# Interface mutations in a nanobody designed against Protein C10

## The starting design

The starting design was a 126-residue nanobody (VHH), modelled with all three complementarity-determining regions (CDRs) against Protein C10 from Neoptera. All structures and mutational effects were computational predictions, not measurements.

Target sequence: MTGLPIFTPEIAKAVLTDILTALNTPENTQKLTEAKENSGNEMLKMMQFVFPIVVQIEMDVIKNYGFSESREGTVQFVKLLRTLEREDPEVAQLHSQVRSYFLPPVLNSHINCSTEASL

Starting nanobody sequence: QVQLVESGGGLVQAGGSLRLSCAASGNILKVIPMGWYRQTPGSQRELVATIILVKGSKAGNTNYVDSVKGRFTISGDNAKNTVYLQMSSLKPEDTAVYYCNLEQNLYNPGKSYEYWGQGTQVTVSS

Here is the predicted structure of the unmutated complex.
């Protein structure tokens, strides 16, 4: 931890807000709507067609905060978020909003499944 | 890729005040961990104060070494990528070269970099 900046709730909220803003651009809204329609709201197809779009948008945003532009950077970001979600309800709420783009409400409310760190 | 320019140093009487500035330019990320360090001849640089600036948010967390608490205040201006060190109640032992520091890509250990300014002399006469 010495030599690494503290990942604070303020930083987490800034990043998540930027991700939500990016998800809501006209270009990304069009991509996500088309992918959702092609998936027919089936969970396996949502994970095949919608989730990769969300992950790419996440990667594009988090690189501006000093994360690696890679799968590894995304994993590190989510690990840090999980620590903060336990103690900050606003971080948890914002992260849930991001997950709502590809997860149905039942699965999003059961985020304690540790393998969801795959986000 | 990042350049830091310090200013505001000089000669001041004990008990006086100075305000140091450090302007960062270049490819600056949205999380900007910056700090002030000082060094006397023959010693290693020592931390004075740190701040984490987050673009789009108020100035972030600050931290101080015990010897300057209550006398020095670090602050930042996110719009200008600039940090300040307001030094008050200066003592002769505060005499040093003051350096600005910025760290980037800190959540990416393979590409984390430190940047340093050239330093500004602060001399406090008794």
């Amino acid at each position: 931890m010495t030599g690494l900046p503290i990942f604070t709730p303020e930083i987490a909220k800034a990043v998540l807000t930027d991700i939500l803003t990016a998800l809501n651009t006209p270009e990304n809204t069009q991509k996500l709507t088309e992918a959702k329609e092609n998936s027919g709201n089936e969970m396996l197809k949502m994970m095949q067609f919608v989730f990769p779009i969300v992950v790419q948008i996440e990667m594009d945003v988090i690189k501006n905060y000093g994360f690696s532009e890679s799968r590894e950077g995304t994993v590190q970001f989510v690990k840090l978020l999980r620590t903060l979600e336990r103690e900050d309800p606003e971080v948890a709420q914002l992260h849930s909003q991001v997950r709502s783009y590809f997860l149905p409400p039942v699965l999003n409310s059961h985020i304690n499944c540790s393998t969801e760190a795959s986000l | 890729q990042v350049q830091l320019v310090e200013s505001g140093g000089g000669l001041v009487q004990a008990g006086g005040s100075l305000r140091l500035s450090c302007a960062a330019s270049g490819n600056i990320l949205k999380v900007i961990p910056m700090g002030w360090y000082r060094q006397t001849p023959g010693s290693q640089r020592e931390l004075v104060a740190t701040i984490i600036l987050v673009k789009g948010s108020k100035a972030g967390n600050t931290n101080y070494v015990d010897s300057v608490k209550g006398r020095f205040t670090i602050s930042g201006d996110n719009a200008k990528n600039t940090v300040y060190l307001q030094m008050s109640s200066l003592k002769p032992e505060d005499t040093a070269v003051y350096y600005c520091n910025l760290e980037q890509n800190l959540y990416n250990p393979g590409k984390s970099y430190e940047y340093w300014g050239q330093g500004t002399q602060v001399t406090v006469s008794s």

Residues were numbered sequentially along each chain, without an antibody numbering scheme. In CDR1, Lys30 formed a salt bridge with target Asp18 and a main-chain hydrogen bond with target Asn64, while resting against Asn64 and Tyr65. Its neighbour Leu29 contacted target Asn64, and Val31 met target Ile11 and Tyr65. Val54 of CDR2 also reached target Ile11.

In CDR3, Tyr107 lay against target Pro5, Phe7, Tyr65, Gly66 and Phe67, and its backbone hydrogen-bonded to Gly66 and Gln76. Binder Asn108 shared a main-chain hydrogen bond with target Gly66 and touched Ser68. Each mutant was built on, and compared with, the best design up to that point, termed the reference.

## The CDR2 edge and CDR3

Ser57Leu, in CDR2, underperformed the starting design in silico and was discarded. The serine had no consistent partner, whereas the leucine reached target Glu10, and binder Tyr37 gained a hydrogen bond to the backbone of target Thr2. Placing a hydrocarbon side chain beside a carboxylate may have cost more than the added contacts returned.

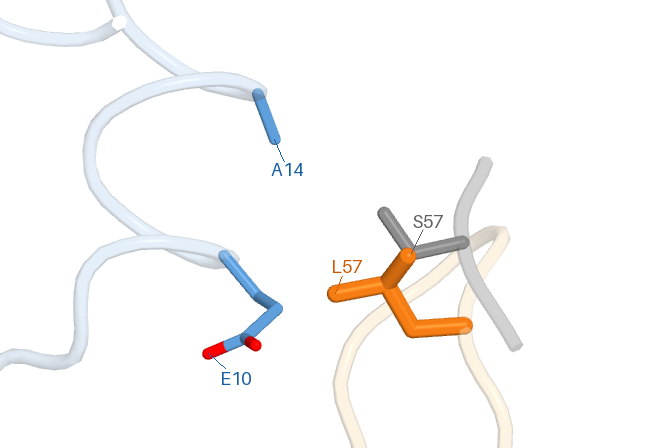
Ser57Leu beside target Glu10 and Ala14, with the old side chain in gray, the new one in orange and target residues in blue. Dashes in these pictures mark polar contacts in a single prediction; the text follows the consensus of the predictions, so the two can differ.

Asn105Tyr, in CDR3, outperformed the starting design in silico and became the reference. The asparagine had only grazed target Gly66, but the tyrosine lay against Ile6, plausibly because its ring could cover that nonpolar side chain. Binder Pro33 and Ile52 also engaged target Leu4 and Pro5, respectively, in the same N-terminal loop, and binder Leu29 reached target Tyr65.

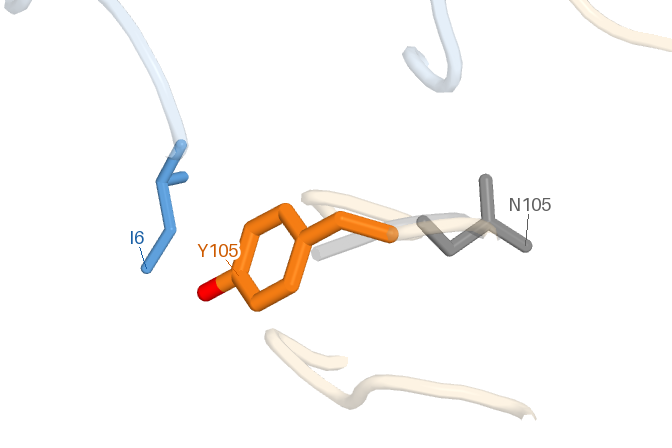
Asn105Tyr beside target Ile6, with the earlier binder superimposed on the new pose.

Leu106Pro, at the next CDR3 position, was far less likely to bind, by the model, and was rejected. The leucine had rested on target Gly66, but the mutant could not be placed reliably on the target. Proline restricts the backbone and lacks an amide hydrogen, so it may have distorted the loop carrying binder Tyr107.

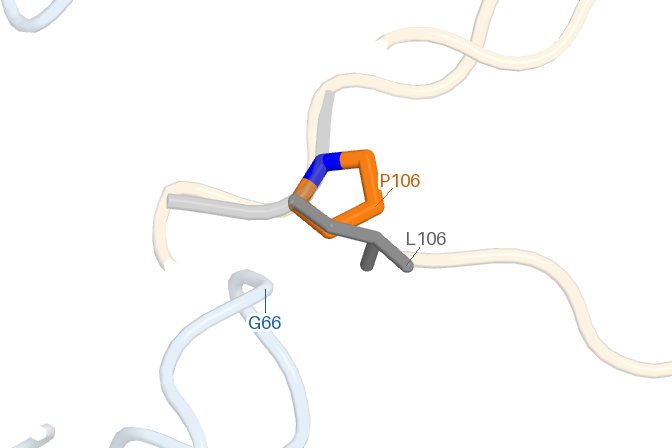
Leu106Pro shown with target Gly66.

Leu106Asn underperformed the reference in silico, so leucine was retained. Contact with target Gly66 became marginal. A small polar amide may have suited this part of the loop less well than a more hydrophobic side chain.

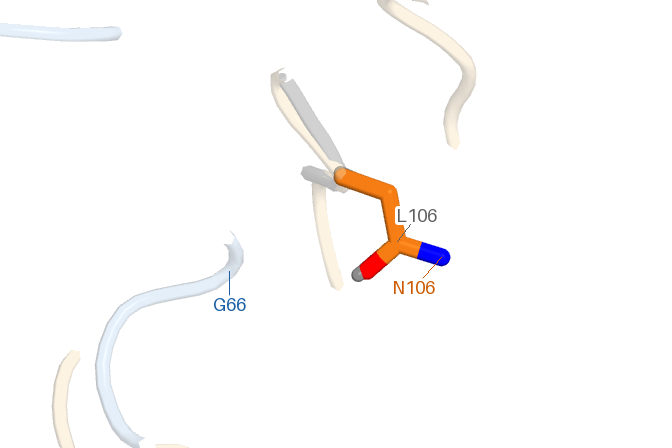
Leu106Asn shown with target Gly66.

## CDR1 and the target helices

The CDR1 double mutant Leu29Phe+Pro33Val was more likely to bind, by the model, and both mutations joined Asn105Tyr in the reference. Position 29 kept its contacts with target Asn64, Tyr65 and Gly66, and position 33 stayed on target Leu4. A hydrogen bond from binder Tyr107 moved from the backbone of target Ile6 to that of Phe7. A broader ring or a less constrained backbone could have helped, but this mutant did not separate the two.

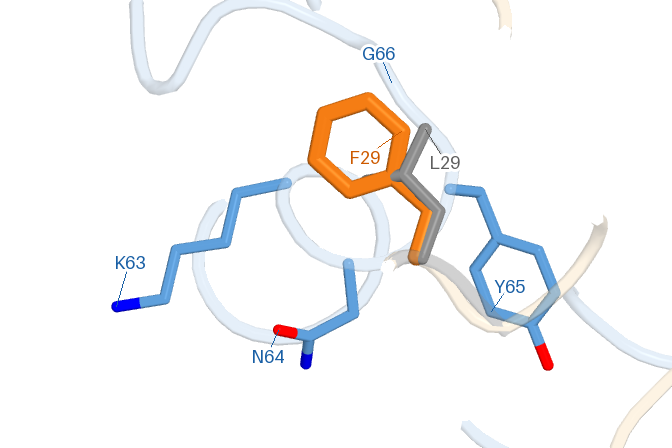
Leu29Phe beside target Lys63, Asn64, Tyr65 and Gly66.

Val31Ile, also in CDR1, underperformed in silico and was not kept. Both side chains contacted target Ile11 and Tyr65, so the contacts did not explain the difference. The space between these helical residues may already have been filled by valine.

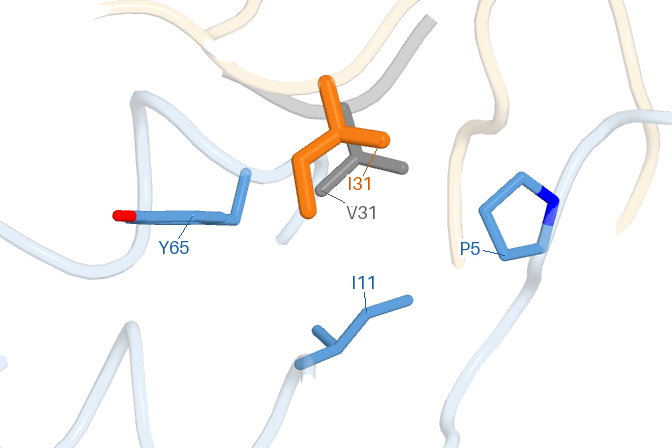
Val31Ile among target Pro5, Ile11 and Tyr65.

## Around target Leu4 and Gly66

Val31Ile+Glu103Thr, spanning CDR1 and CDR3, was much less likely to bind than the reference, by the model, and was dropped. Val31 had contacted target Ile11 and Tyr65, and Glu103 had lain against target Leu4, but no dependable binding arrangement emerged for the mutant. The decline exceeded that of Val31Ile alone, suggesting a contribution from position 103.

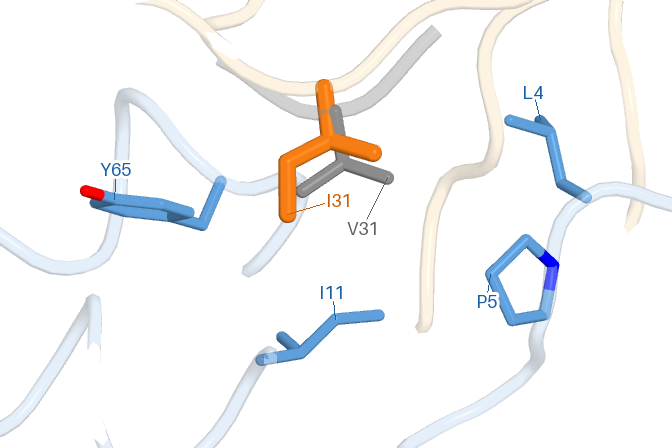
Val31Ile in the double mutant, with target Leu4, Pro5, Ile11 and Tyr65.

Glu103Thr alone underperformed by a wide margin in silico and was also rejected. Threonine only brushed target Met1 and Leu4, and binder Phe29 lost contact with target Tyr65. The short, branched side chain probably could not extend along Leu4 as glutamate had. A large loss therefore did not require Val31Ile.

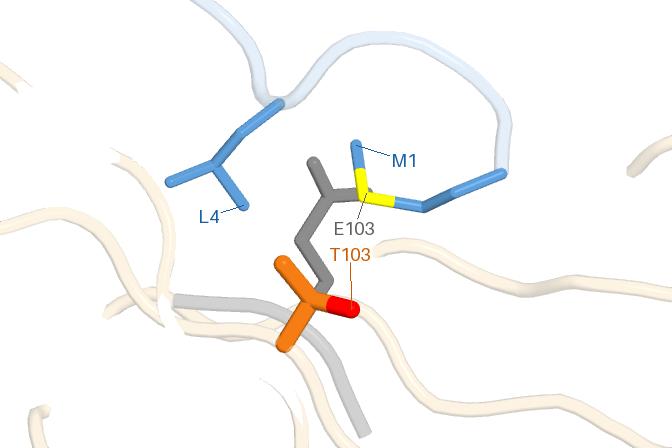
Glu103Thr near target Met1 and Leu4.

Phe29Gln+Gln104Tyr, in CDR1 and CDR3, made binding far less likely, by the model, and neither mutation was kept. Gln29 hydrogen-bonded to the backbone of target Gly66, replacing the ring's contacts with Asn64, Tyr65 and Gly66. Gln104 had skimmed target Leu4, whereas Tyr104 found no stable partner. Binder Tyr107 also lost its hydrogen bonds to target Phe7 and Gln76. The new polar contact apparently did not offset these losses, which could not be assigned to either mutation alone.

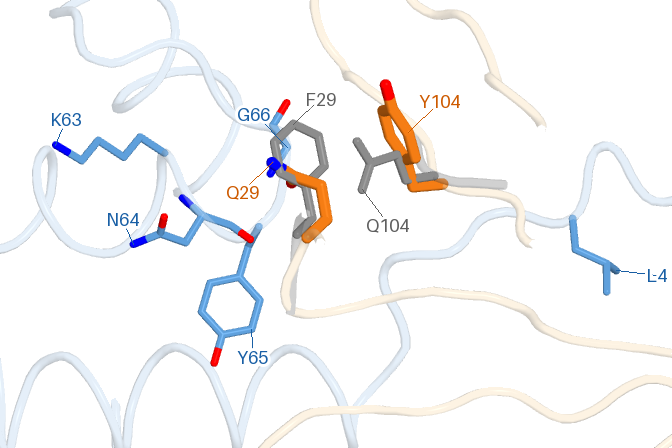
Phe29Gln+Gln104Tyr with target Leu4, Lys63, Asn64, Tyr65 and Gly66.

## The CDR3 flanks and the target's N-terminal loop

Lys111Glu, further along CDR3, underperformed in silico, leaving the reference unchanged. Neither residue made lasting contact with the target, although binder Tyr107 lost its contact with target Ile6. The charge reversal may have acted indirectly, through loop shape or longer-range electrostatics.

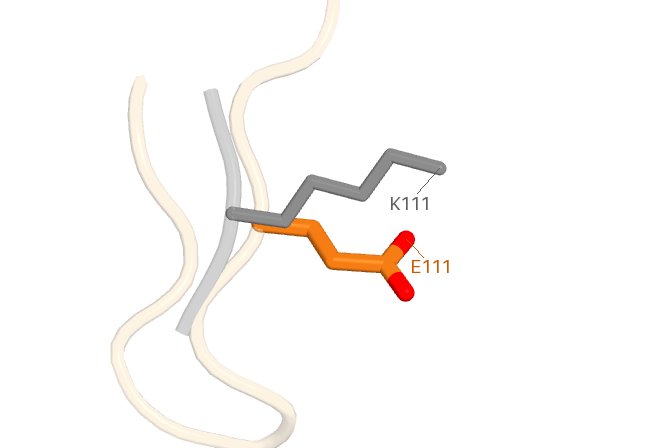
Lys111Glu, with no target residue near enough to be drawn.

With Glu103Gln, the nanobody was less likely to bind, by the model, and glutamate was retained. Despite its similar length, glutamine kept only a glancing contact with target Leu4. The penalty was smaller than with threonine, consistent with both reach and negative charge mattering at this CDR3 position.

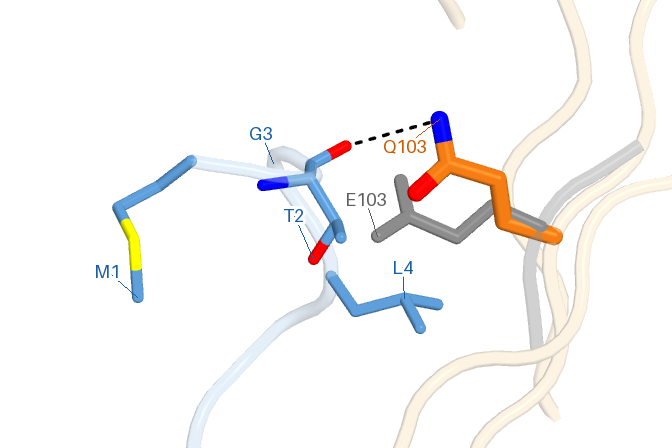
Glu103Gln beside target Met1, Thr2, Gly3 and Leu4.

Ile52Trp, in CDR2, underperformed the reference in silico and was set aside. Tryptophan sat on target Pro5 as isoleucine had, but binder Tyr107 lost both its contact with target Ile6 and its hydrogen bond to the Phe7 backbone. The bulky indole may have shifted the target's N-terminal loop relative to CDR3.

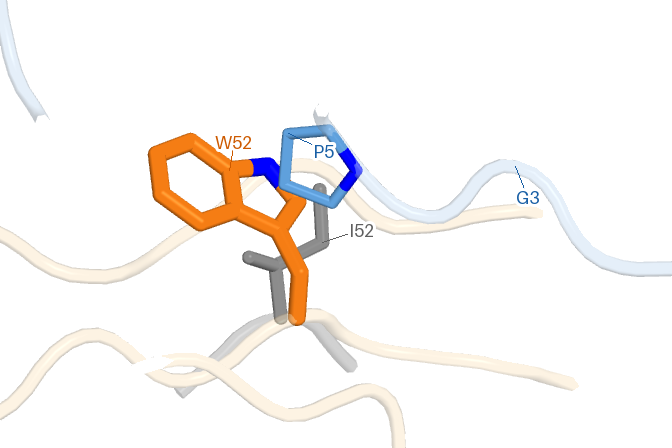
Ile52Trp beside target Gly3 and Pro5.

## The target segment from Asn64 to Ser68

Phe29Val, in CDR1, performed about as well as the reference in silico and did not replace it. Of the ring's target partners, valine kept only Tyr65. Binder Tyr107 gained contact with target Tyr65 but lost its Ile6 contact and Gln76 hydrogen bond, while binder Asn108 settled against target Ser68 and hydrogen-bonded to its backbone. These gains and losses may have roughly cancelled.

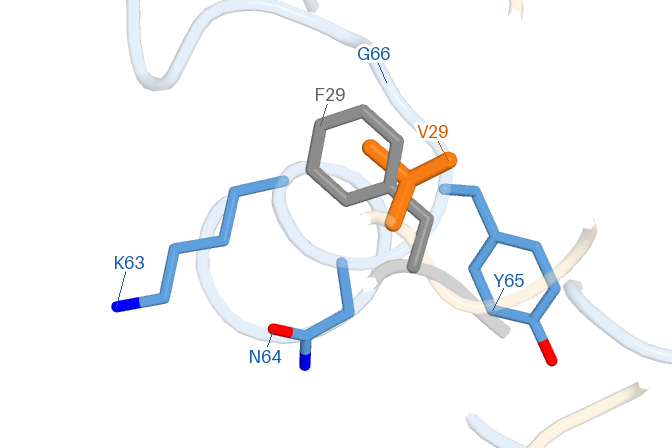
Phe29Val beside target Lys63, Asn64, Tyr65 and Gly66.

Leu106Tyr, in CDR3, outperformed the reference in silico and was carried forward. The leucine had rested on target Gly66, whereas the tyrosine scarcely reached it, so direct contacts did not account for the gain. Asparagine had loosened the same contact with the opposite result, which suggested that the aromatic ring might instead support the conformation of the loop.

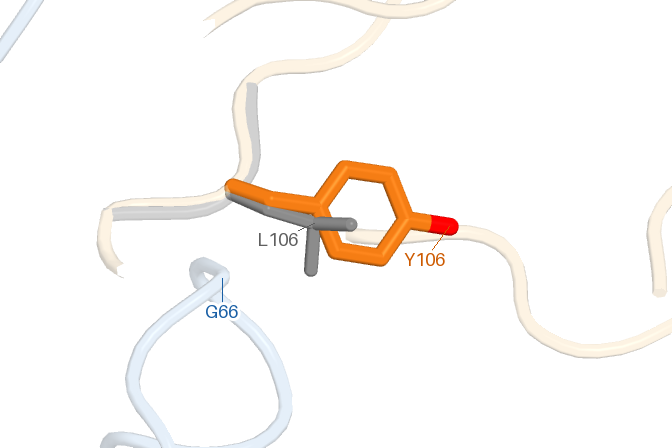
Leu106Tyr shown with target Gly66.

## The Leu4, Pro5 and Tyr65 surfaces of the target

Gln104Asp, in CDR3, was far less likely to bind than the updated reference, by the model, and was rejected. Although the glutamine had made only a faint contact with target Leu4, the mutant yielded no trustworthy complex. The contacts gave little explanation, but a shorter, charged side chain next to binder Glu103 might have unsettled the loop.

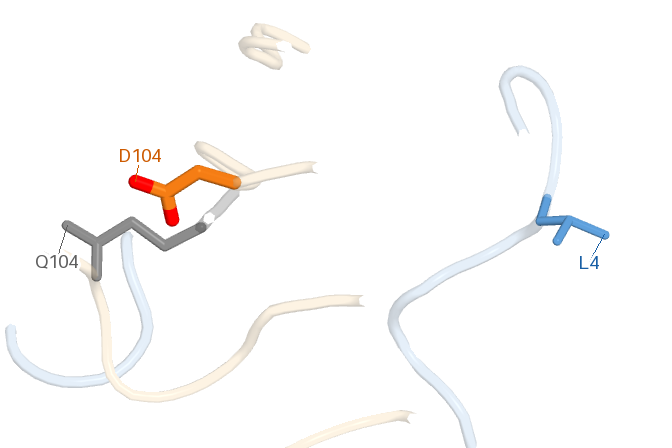
Gln104Asp shown with target Leu4.

Ile52Gln underperformed in silico, and isoleucine stayed in CDR2. Contact with target Pro5 persisted, but a polar amide was presumably a poorer match for the nonpolar proline ring. Together with the tryptophan mutant, this pointed to a preference for a hydrophobic side chain of moderate size.

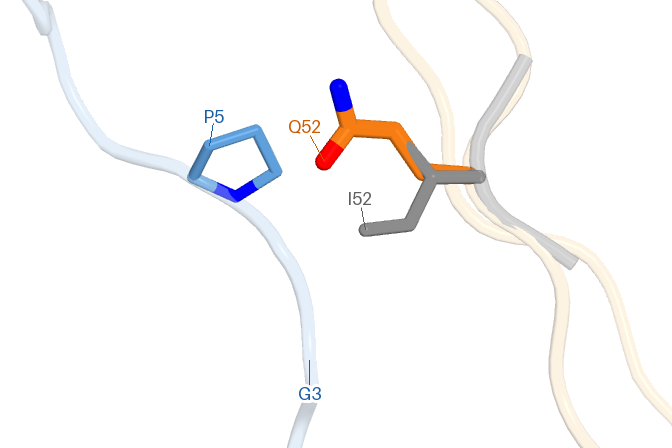
Ile52Gln beside target Gly3 and Pro5.

Phe29Leu, which restored the starting CDR1 residue, was less likely to bind, by the model, and was not adopted. Leucine met the same target residues, Asn64, Tyr65 and Gly66. Binder Val31 lost contact with target Pro5, while binder Tyr106 and Asn108 gained contacts with target Gly66 and Ser68, respectively. The comparison favored phenylalanine over leucine in this background, though size alone was an unlikely cause, since valine had earlier been tolerated.

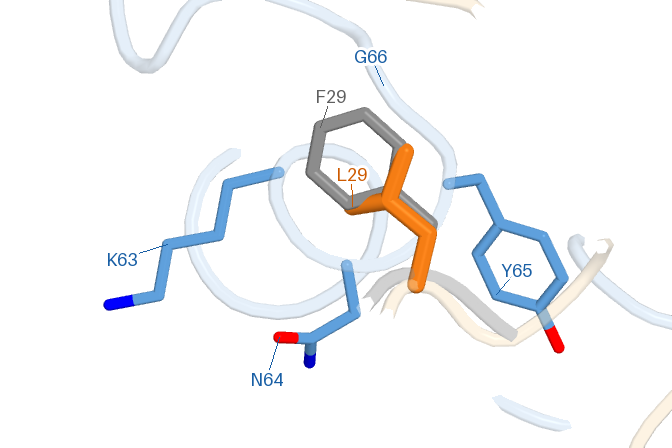
Phe29Leu beside target Lys63, Asn64, Tyr65 and Gly66.

## The complete interface

The best design was Leu29Phe+Pro33Val+Asn105Tyr+Leu106Tyr. It far outperformed the starting design in silico, and its interface was predicted with confidence.

Final nanobody sequence: QVQLVESGGGLVQAGGSLRLSCAASGNIFKVIVMGWYRQTPGSQRELVATIILVKGSKAGNTNYVDSVKGRFTISGDNAKNTVYLQMSSLKPEDTAVYYCNLEQYYYNPGKSYEYWGQGTQVTVSS

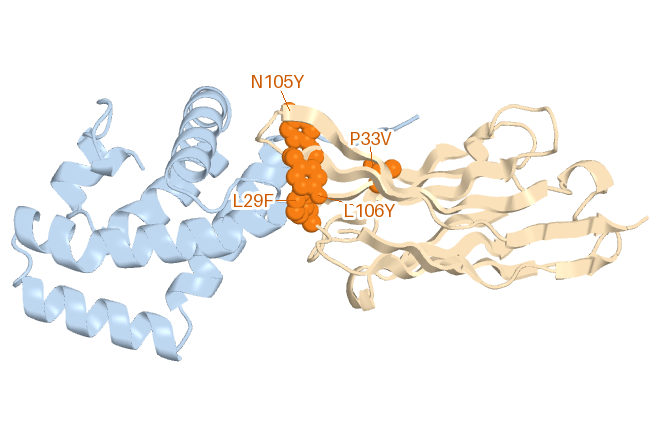
The final complex, with the target in pale blue, the binder in pale orange and side chains that differ from the start as orange spheres.

The predictions favored a binder that engaged both the target's N-terminal loop and its segment from Asn64 to Phe67. Binder Tyr107 bridged them, contacting target Ile6, Phe7, Gly66, Phe67 and Leu80 and hydrogen-bonding to Phe7, Gly66 and Gln76. Binder Lys30 kept its salt bridge to target Asp18 and its backbone bond to Asn64. Neither position was mutated, so their importance was inferred from the structures alone.

Along the N-terminal loop, the predictions favored aromatic Tyr105 on target Ile6, medium-sized hydrophobic Ile52 on target Pro5, and long, acidic Glu103, which lay on target Leu4 and hydrogen-bonded to Thr2. Binder Val33 also contacted Leu4, although its contribution was never isolated. Elsewhere on the binder, compact valine suited position 31, phenylalanine suited position 29 with valine a possible alternative, and tyrosine was preferred at 106 despite little direct contact.

The predictions argued most strongly against proline at 106, threonine at 103, aspartate at 104 and the Phe29Gln+Gln104Tyr pair. They also disfavored added bulk at 31 or 52, polar amides at 52, 103 or 106, leucine at 57 and charge reversal at 111. Even CDR3 residues with little or no target contact influenced predicted binding, possibly by positioning the side chains that carried the interface.